# A nanobody against adenylyl-sulfate kinase

The site on adenylyl-sulfate kinase posed a problem of mixed chemistry. Its helices set leucines and isoleucines among glutamates and lysines, and covering such a surface can strip water from charged groups as well as from nonpolar ones.

The target sequence was: MKVLIMGLPNSGKTFLAKKIAEILKVPNINADALRQMCNDWEFSEAGRERQSERMAMIANYENQRNDYVICDFVCPTRKTREIFKAGFVIWMDTSRPCKYPDTIKIFENPKKFDYRVTAFDDADVEKIIIKLLERKNTKIRKS

The starting nanobody was: QVQLQESGGGLVQAGGSLRLSCAASGNVSSINLIGWYRQAPGKEREFVAAILNTGSLLYADSVKGRFTISRDNAKNTVYLQMNSLKPEDTAVYYCASNGQKYWGQGTQVTVSS

The two are predicted to dock like this:
């Protein structure tokens, strides 16, 4: 399952992603790390769509070997989310300051999400873990 | 690698109790979470309960107040105490560590009315 942690910059996405990925022992894919690796820092509509395509490709590859893949990126528009095709959406809707006015202008609040974080604390991590563990699509296999 | 072995299943009358065991071996220091899951015939697997390495206890709503998860660190064993059992609790019960996708054979629990 591809788990999307989306929201404005500085909303707490990376912190939550690290906690969940450590508890579940699964990959954590950070979009800024991917932009740095590809040397692609264009934040146009086309640039955001390319980034969502790269995130989806790597997440799909890792999902073949992992029951969950934690994906940490802004994913600001409905189009970028449609390209990514998450199986579980976490919306970081915190009141933390954002220094990027262009990102704020284009950001579209998701209409579809599985969990919304408004005042981030440790209880959110546990509730999210329960919801991920309750998701029905994991195959039973021999250990 | 971590190996998990379920035990303690059986046949019990409605309102009865059972205790399941999940014994861990191998690289047990890598375990951050042990969870119990169940699968009834013709149904999808569902979450039952989990214990985190922090000591936090997580329960599905369907079992809250009837089931208790606990851990004995000296034995590397997690227990599921199942009280007030109902026919709807009839399933194969599995344990798994973290988000691992591999499961054992499980232990059968059958609750007769």
């Amino acid at each position: 399952m591809k788990v999307l942690i989306m929201g404005l910059p500085n909303s707490g996405k990376t912190f939550l992603a690290k906690k969940i990925a450590e508890i579940l022992k699964v990959p954590n894919i950070n979009a800024d790390a991917l932009r740095q690796m590809c040397n692609d820092w264009e934040f146009s509509e086309a640039g955001r769509e390319r980034q969502s395509e790269r995130m989806a490709m790597i997440a799909n590859y890792e999902n073949q070997r992992n029951d969950y893949v934690i994906c940490d990126f802004v994913c600001p528009t409905r189009k970028t989310r449609e390209i990514f095709k998450a199986g579980f959406v976490i919306w970081m809707d915190t009141s933390r300051p954002c220094k990027y006015p262009d990102t704020i202008k284009i950001f579209e609040n998701p209409k579809k999400f599985d969990y919304r974080v408004t005042a981030f604390d440790d209880a959110d991590v546990e509730k999210i873990i329960i919801k991920l563990l309750e998701r029905k699509n994991t195959k039973i296999r021999k250990s | 690698q971590v190996q998990l072995q379920e035990s303690g299943g059986g046949l019990v009358q409605a309102g009865g109790s059972l205790r399941l065991s999940c014994a861990a071996s191998g690289n047990v220091s890598s375990i951050n979470l042990i969870g119990w899951y169940r699968q009834a015939p013709g149904k999808e697997r569902e979450f039952v309960a989990a214990i985190l390495n922090t000591g936090s206890l997580l329960y599905a709503d369907s079992v809250k107040g009837r089931f208790t998860i606990s851990r004995d660190n000296a034995k590397n064993t997690v227990y599921l105490q199942m009280n007030s059992l109902k026919p709807e609790d009839t399933a194969v019960y599995y344990c798994a560590s973290n988000g691992q996708k591999y499961w054992g054979q499980g232990t059968q629990v059958t609750v007769s009315s």

Residues are numbered sequentially along each chain, not by an antibody convention. All structures and changes in binding described here were predicted, not measured.

At the outset, the nanobody's first two binding loops, CDR1 and CDR2, met the target's helices around Ile23 and from Glu126 to Leu133. CDR3 touched target Lys25, and the framework reached as far as the target's C-terminal tail. Each candidate was a mutant of the best nanobody so far, called the parent sequence.

## 1. Tyrosine in place of Asn98

With tyrosine at this CDR3 position, predicted binding suffered greatly. Asn98 had rested against target Lys25, whereas the mutant could not be placed reliably on the target. The ring may have been too bulky, but there were no dependable contacts to confirm this.

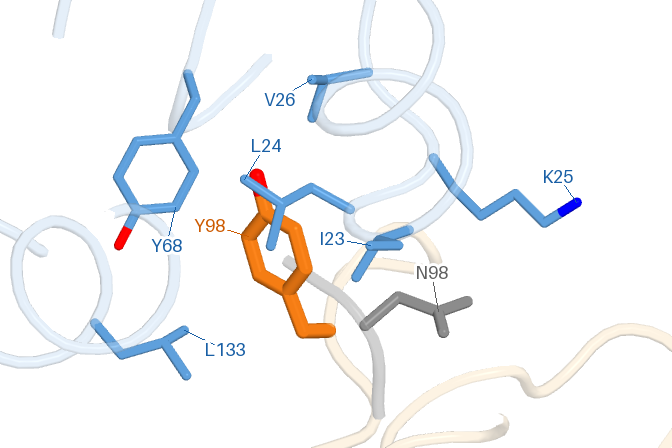
Tyrosine (orange) in place of Asn98 (gray), overlaid on the parent's pose near target Leu24, Lys25 and Tyr68 (blue). Throughout, dashed lines are the polar contacts of just the one model drawn; the description keeps to bonds found in a majority of the models.

## 2. Phenylalanine in place of Leu52

The phenylalanine variant brought neither gain nor loss in computed binding and was set aside. In CDR2, Leu52 had touched target Ile23, while the ring lay against Glu126, Ile129 and Ile130 instead. One nonpolar contact had apparently been traded for another, and new hydrogen bonds from nanobody Asn32 and Thr54 did not tip the balance.

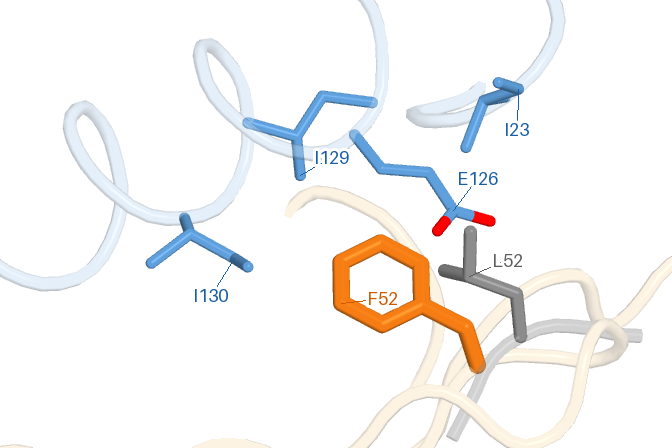
Phenylalanine in place of Leu52, with target Ile23, Glu126, Ile129 and Ile130.

## 3. Leucine in place of Ala50 and tyrosine in place of Gly99

With both mutations present, modelled binding was far weaker than for the parent sequence. Ala50 in CDR2 had grazed target Leu133, and Gly99 in CDR3 had grazed target Leu24, Asp67 and Tyr68. The mutant found no convincing binding position. Crowding was a plausible cause, although neither mutation could be blamed individually.

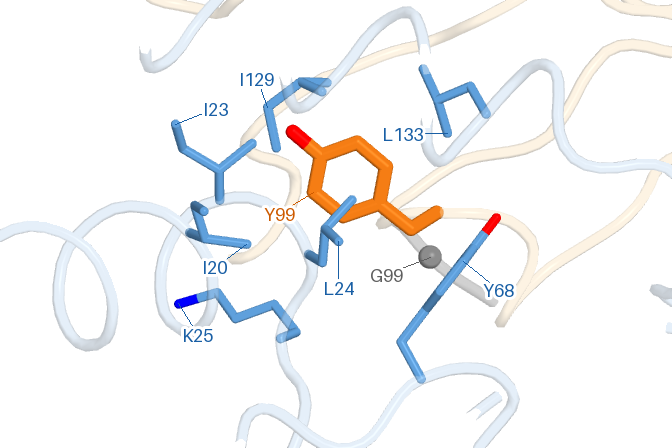
Tyrosine in place of Gly99, overlaid on the parent's pose near target Leu24, Tyr68 and Leu133.

## 4. Glycine in place of Gln100

The glycine variant kept roughly the same predicted affinity and was not adopted. Both residues made only glancing contact with target Asp67, which suggested that the glutamine side chain in CDR3 contributed little.

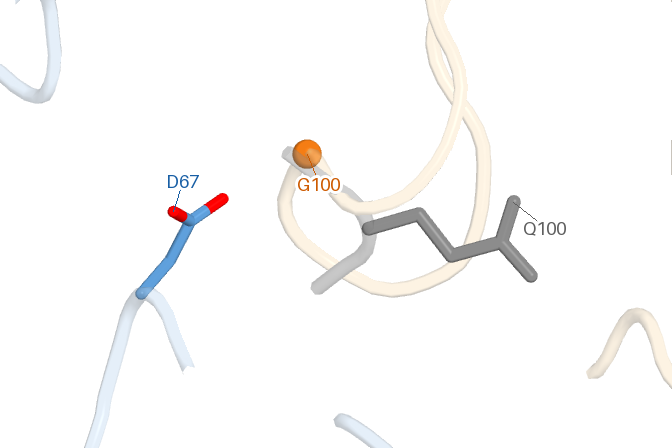
Glycine in place of Gln100, beside target Asp67.

## 5. Arginine in place of Gln100

Against the parent sequence, the arginine variant was predicted to bind far more strongly. Where glutamine had merely brushed target Asp67, arginine formed a salt bridge with it. It also lay against target Tyr68 and made hydrogen bonds to Tyr68, Thr138 and the backbone of Leu133 and Arg135. Its long reach and positively charged guanidinium group probably suited this cluster of hydrogen-bond acceptors. Arg100 was carried forward.

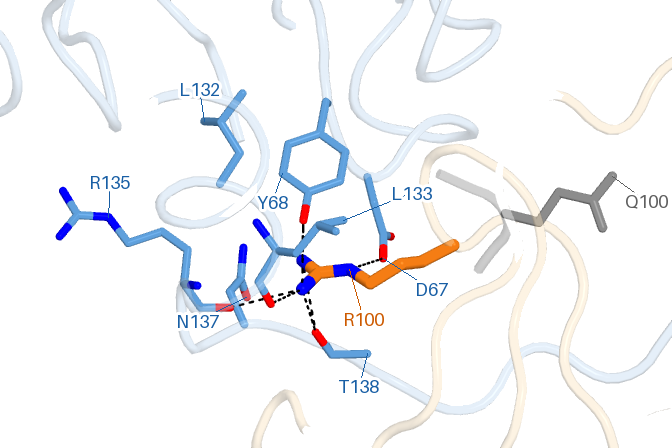
Arginine in place of Gln100, with target Asp67, Tyr68, Leu133, Arg135 and Thr138.

## 6. Lysine in place of Leu58

Lysine at this CDR2 position left the nanobody a stronger predicted binder. Leucine had covered target Ile129 and Ile130. Lysine kept the Ile130 contact and added a salt bridge to target Glu134, as befits a hydrocarbon chain ending in a charge. That pairing may have helped, as may new hydrogen bonds from nanobody Asn32 and Thr54 to the target's Ile23 backbone and Glu126, respectively. Lys58 joined the parent sequence.

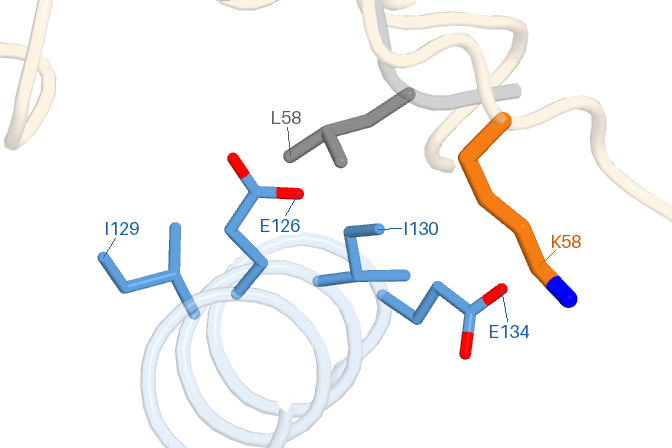
Lysine in place of Leu58, with target Ile129, Ile130 and Glu134.

## 7. Leucine in place of Ser56

As for leucine at this CDR2 position, computed binding was essentially unaffected. Serine's hydrogen bond to target Glu126 gave way to van der Waals contact with the same residue, so that bond appeared replaceable. Ser56 was retained.

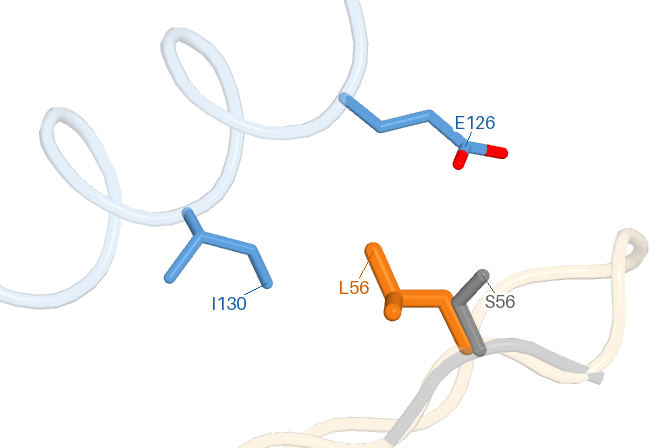
Leucine in place of Ser56, with target Glu126 and Ile130.

## 8. Serine in place of Asn32 and phenylalanine in place of Tyr59

This double variant was predicted to bind less well and was dropped. Asn32 in CDR1 had hydrogen-bonded to the target backbone at Glu22 and Ile23, and the shorter serine kept only the Ile23 bond. In CDR2, Tyr59 had made no lasting contact, and phenylalanine only skimmed target Glu134. The nanobody also lost its Thr54 hydrogen bond and Lys58 salt bridge. The effects of the two mutations could not be separated.

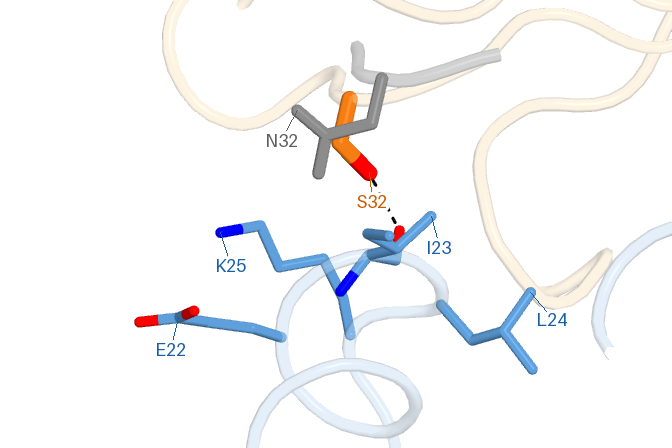
Serine in place of Asn32, with target Glu22, Ile23, Leu24 and Lys25.

## 9. Phenylalanine in place of both Leu52 and Lys58

With both phenylalanines present, modelled binding was stronger than for the parent sequence. Leu52 had by now been resting on target Glu126, whereas Phe52 spanned Ile23, Glu126, Ile129 and Ile130. Phe58 gave up the salt bridge to target Glu134 and lay against Glu126 and Ile130, and the nanobody's framework residue Phe47 also gained contact with Ile130.

The rings plausibly formed a joint cover over the helix. Phe52 alone had been neutral in an earlier background and Phe58 was never tried alone, so the gain could be assigned only to the pair. Both were carried forward.

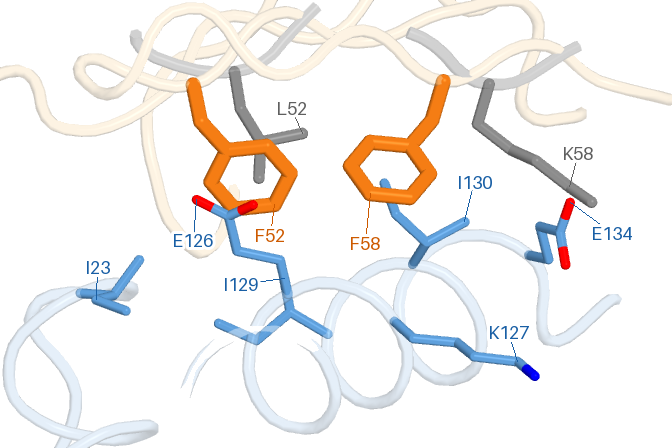
Phenylalanines in place of Leu52 and Lys58, with target Ile23, Glu126, Ile129, Ile130 and Glu134.

## 10. Glycine in place of Ser30 and proline in place of Phe52

This variant lost much predicted affinity and was discarded. Glycine gave up the faint contact between Ser30 in CDR1 and target Lys25, and proline kept only Ile23 among the ring's target partners. The nanobody shifted, and its Asn32 moved from target Glu22 and Ile23 to Lys25. Lost packing or altered loop geometry could have been responsible, with each mutation's share unknown.

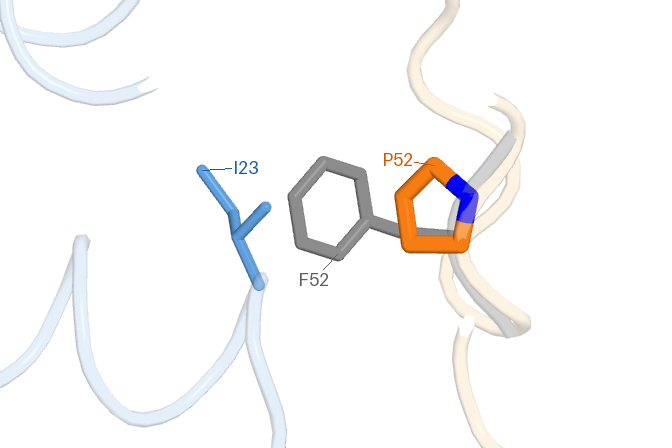
Proline in place of Phe52 near target Ile23, with the parent overlaid on the new pose.

## 11. Glycine in place of Ala50

Compared with the parent sequence, the glycine variant showed weaker computed binding. Alanine had lightly touched target Ile130, and glycine made no steady contact. Farther away, nanobody Gly99 lost its backbone hydrogen bond to target Leu24, and Arg100 lost its salt bridge, although other contacts formed. The small local change did not readily explain this, but a more flexible backbone may have unsettled the fit. Ala50 stayed.

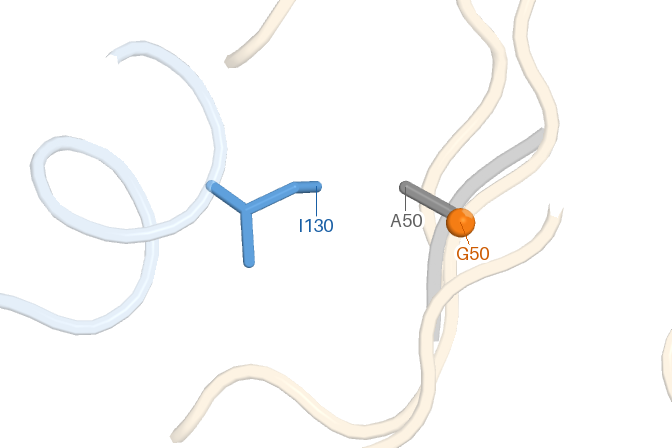
Glycine in place of Ala50, beside target Ile130.

## 12. Threonine in place of Phe52

Threonine left the nanobody a far weaker predicted binder and was rejected. Where the ring had bridged both target helices, threonine scarcely reached Ile23. The nanobody shifted, and its Thr54 lost the hydrogen bond to target Glu126. The short, polar side chain seemed unable to fill the vacated space.

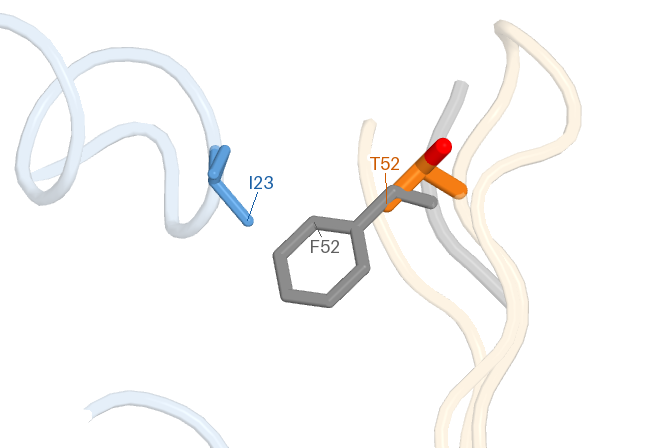
Threonine in place of Phe52 near target Ile23, with the parent overlaid on the new pose.

## 13. Glutamine in place of Phe52

In the case of glutamine, predicted binding suffered, though less than with threonine. It held on to target Ile23 but lost the ring's contacts with Glu126, Ile129 and Ile130. Its length may have preserved some packing, but an amide was probably a poor match for the isoleucines. Phe52 remained.

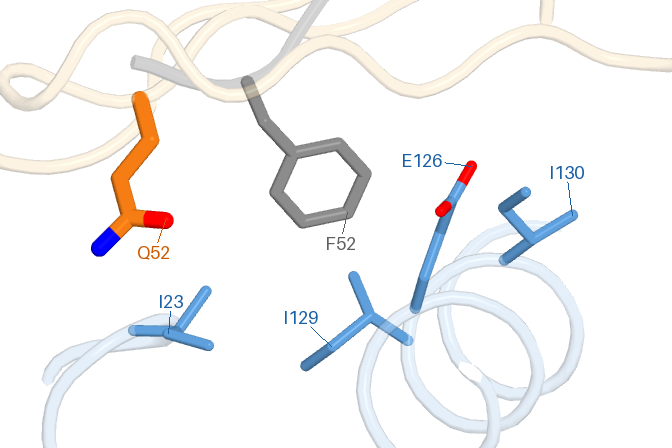
Glutamine in place of Phe52, with target Ile23, Glu126, Ile129 and Ile130.

## 14. Tyrosine in place of Ser30

The tyrosine variant showed no real gain or loss in modelled binding and was not kept. Its ring rested on target Lys25, which serine had only brushed. Contact with a flexible lysine in a loop apparently added little.

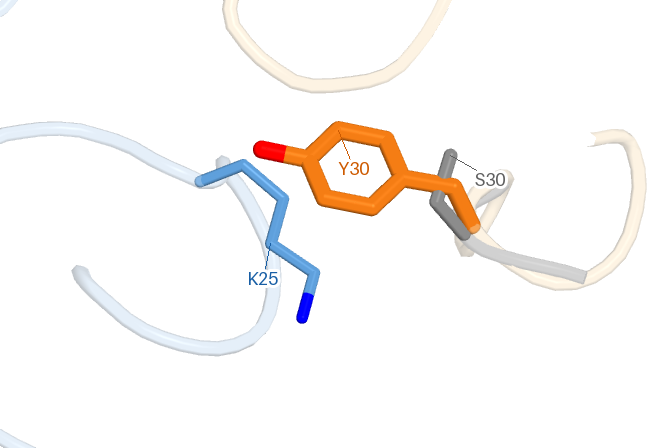
Tyrosine in place of Ser30, beside target Lys25.

## 15. Histidine in place of Ser56

With histidine present, predicted binding was far weaker than for the parent sequence, which was retained. Serine's hydrogen bond to target Glu126 was replaced by contact with Ile23. The nanobody shifted, and its Asn32 lost its hold on target Glu22 and Ile23. Since leucine had earlier removed the serine bond without penalty, the likelier cause was displacement by the rigid imidazole ring.

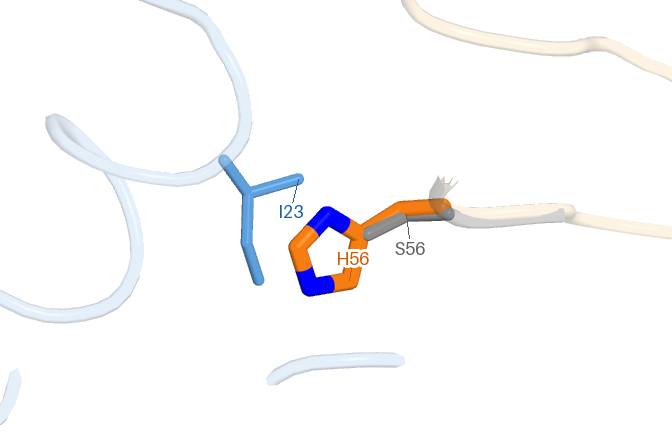
Histidine in place of Ser56 near target Ile23, with the parent overlaid on the new pose.

## The resulting design and the needs of the site

Candidate 9 was the best overall. It differed from the starting nanobody by Phe52, Phe58 and Arg100, and was predicted to bind far more strongly.

Its sequence was: QVQLQESGGGLVQAGGSLRLSCAASGNVSSINLIGWYRQAPGKEREFVAAIFNTGSLFYADSVKGRFTISRDNAKNTVYLQMNSLKPEDTAVYYCASNGRKYWGQGTQVTVSS

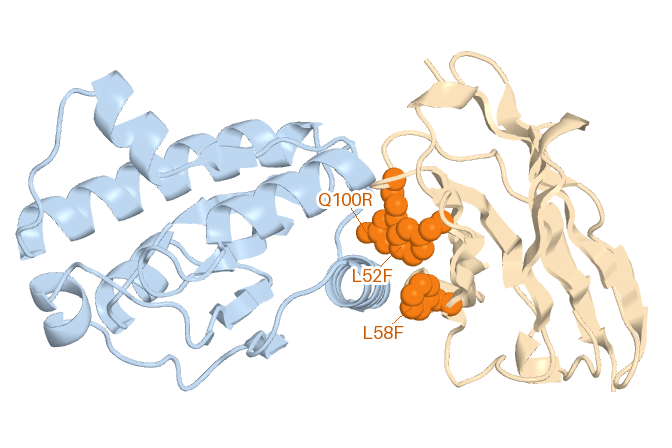
The final complex, with the target pale blue, the nanobody pale orange, and its Phe52, Phe58 and Arg100 side chains as orange spheres.

The predictions favored, most clearly, arginine at nanobody position 100, where a long cationic side chain could engage target Asp67 and Tyr68. They also favored aromatic rings at positions 52 and 58 together, which with Phe47 covered the target's patch of Ile23, Ile129, Ile130 and Leu133. Lysine at 58, paired with target Glu134, was also preferred to the original leucine. Around this core, nanobody Asn32 and Gly99 hydrogen-bonded to the target backbone from Glu22 to Leu24, and Thr54 and Ser56 to target Glu126.

The predictions disfavored smaller, polar residues at nanobody position 52, glycine at 50, histidine at 56, tyrosine at 98, and the joint enlargement of 50 and 99. Added bulk was merely tolerated as tyrosine at 30 or leucine at 56. It appeared to pay only where it matched the target's chemistry and left the existing backbone contacts around target Ile23 intact.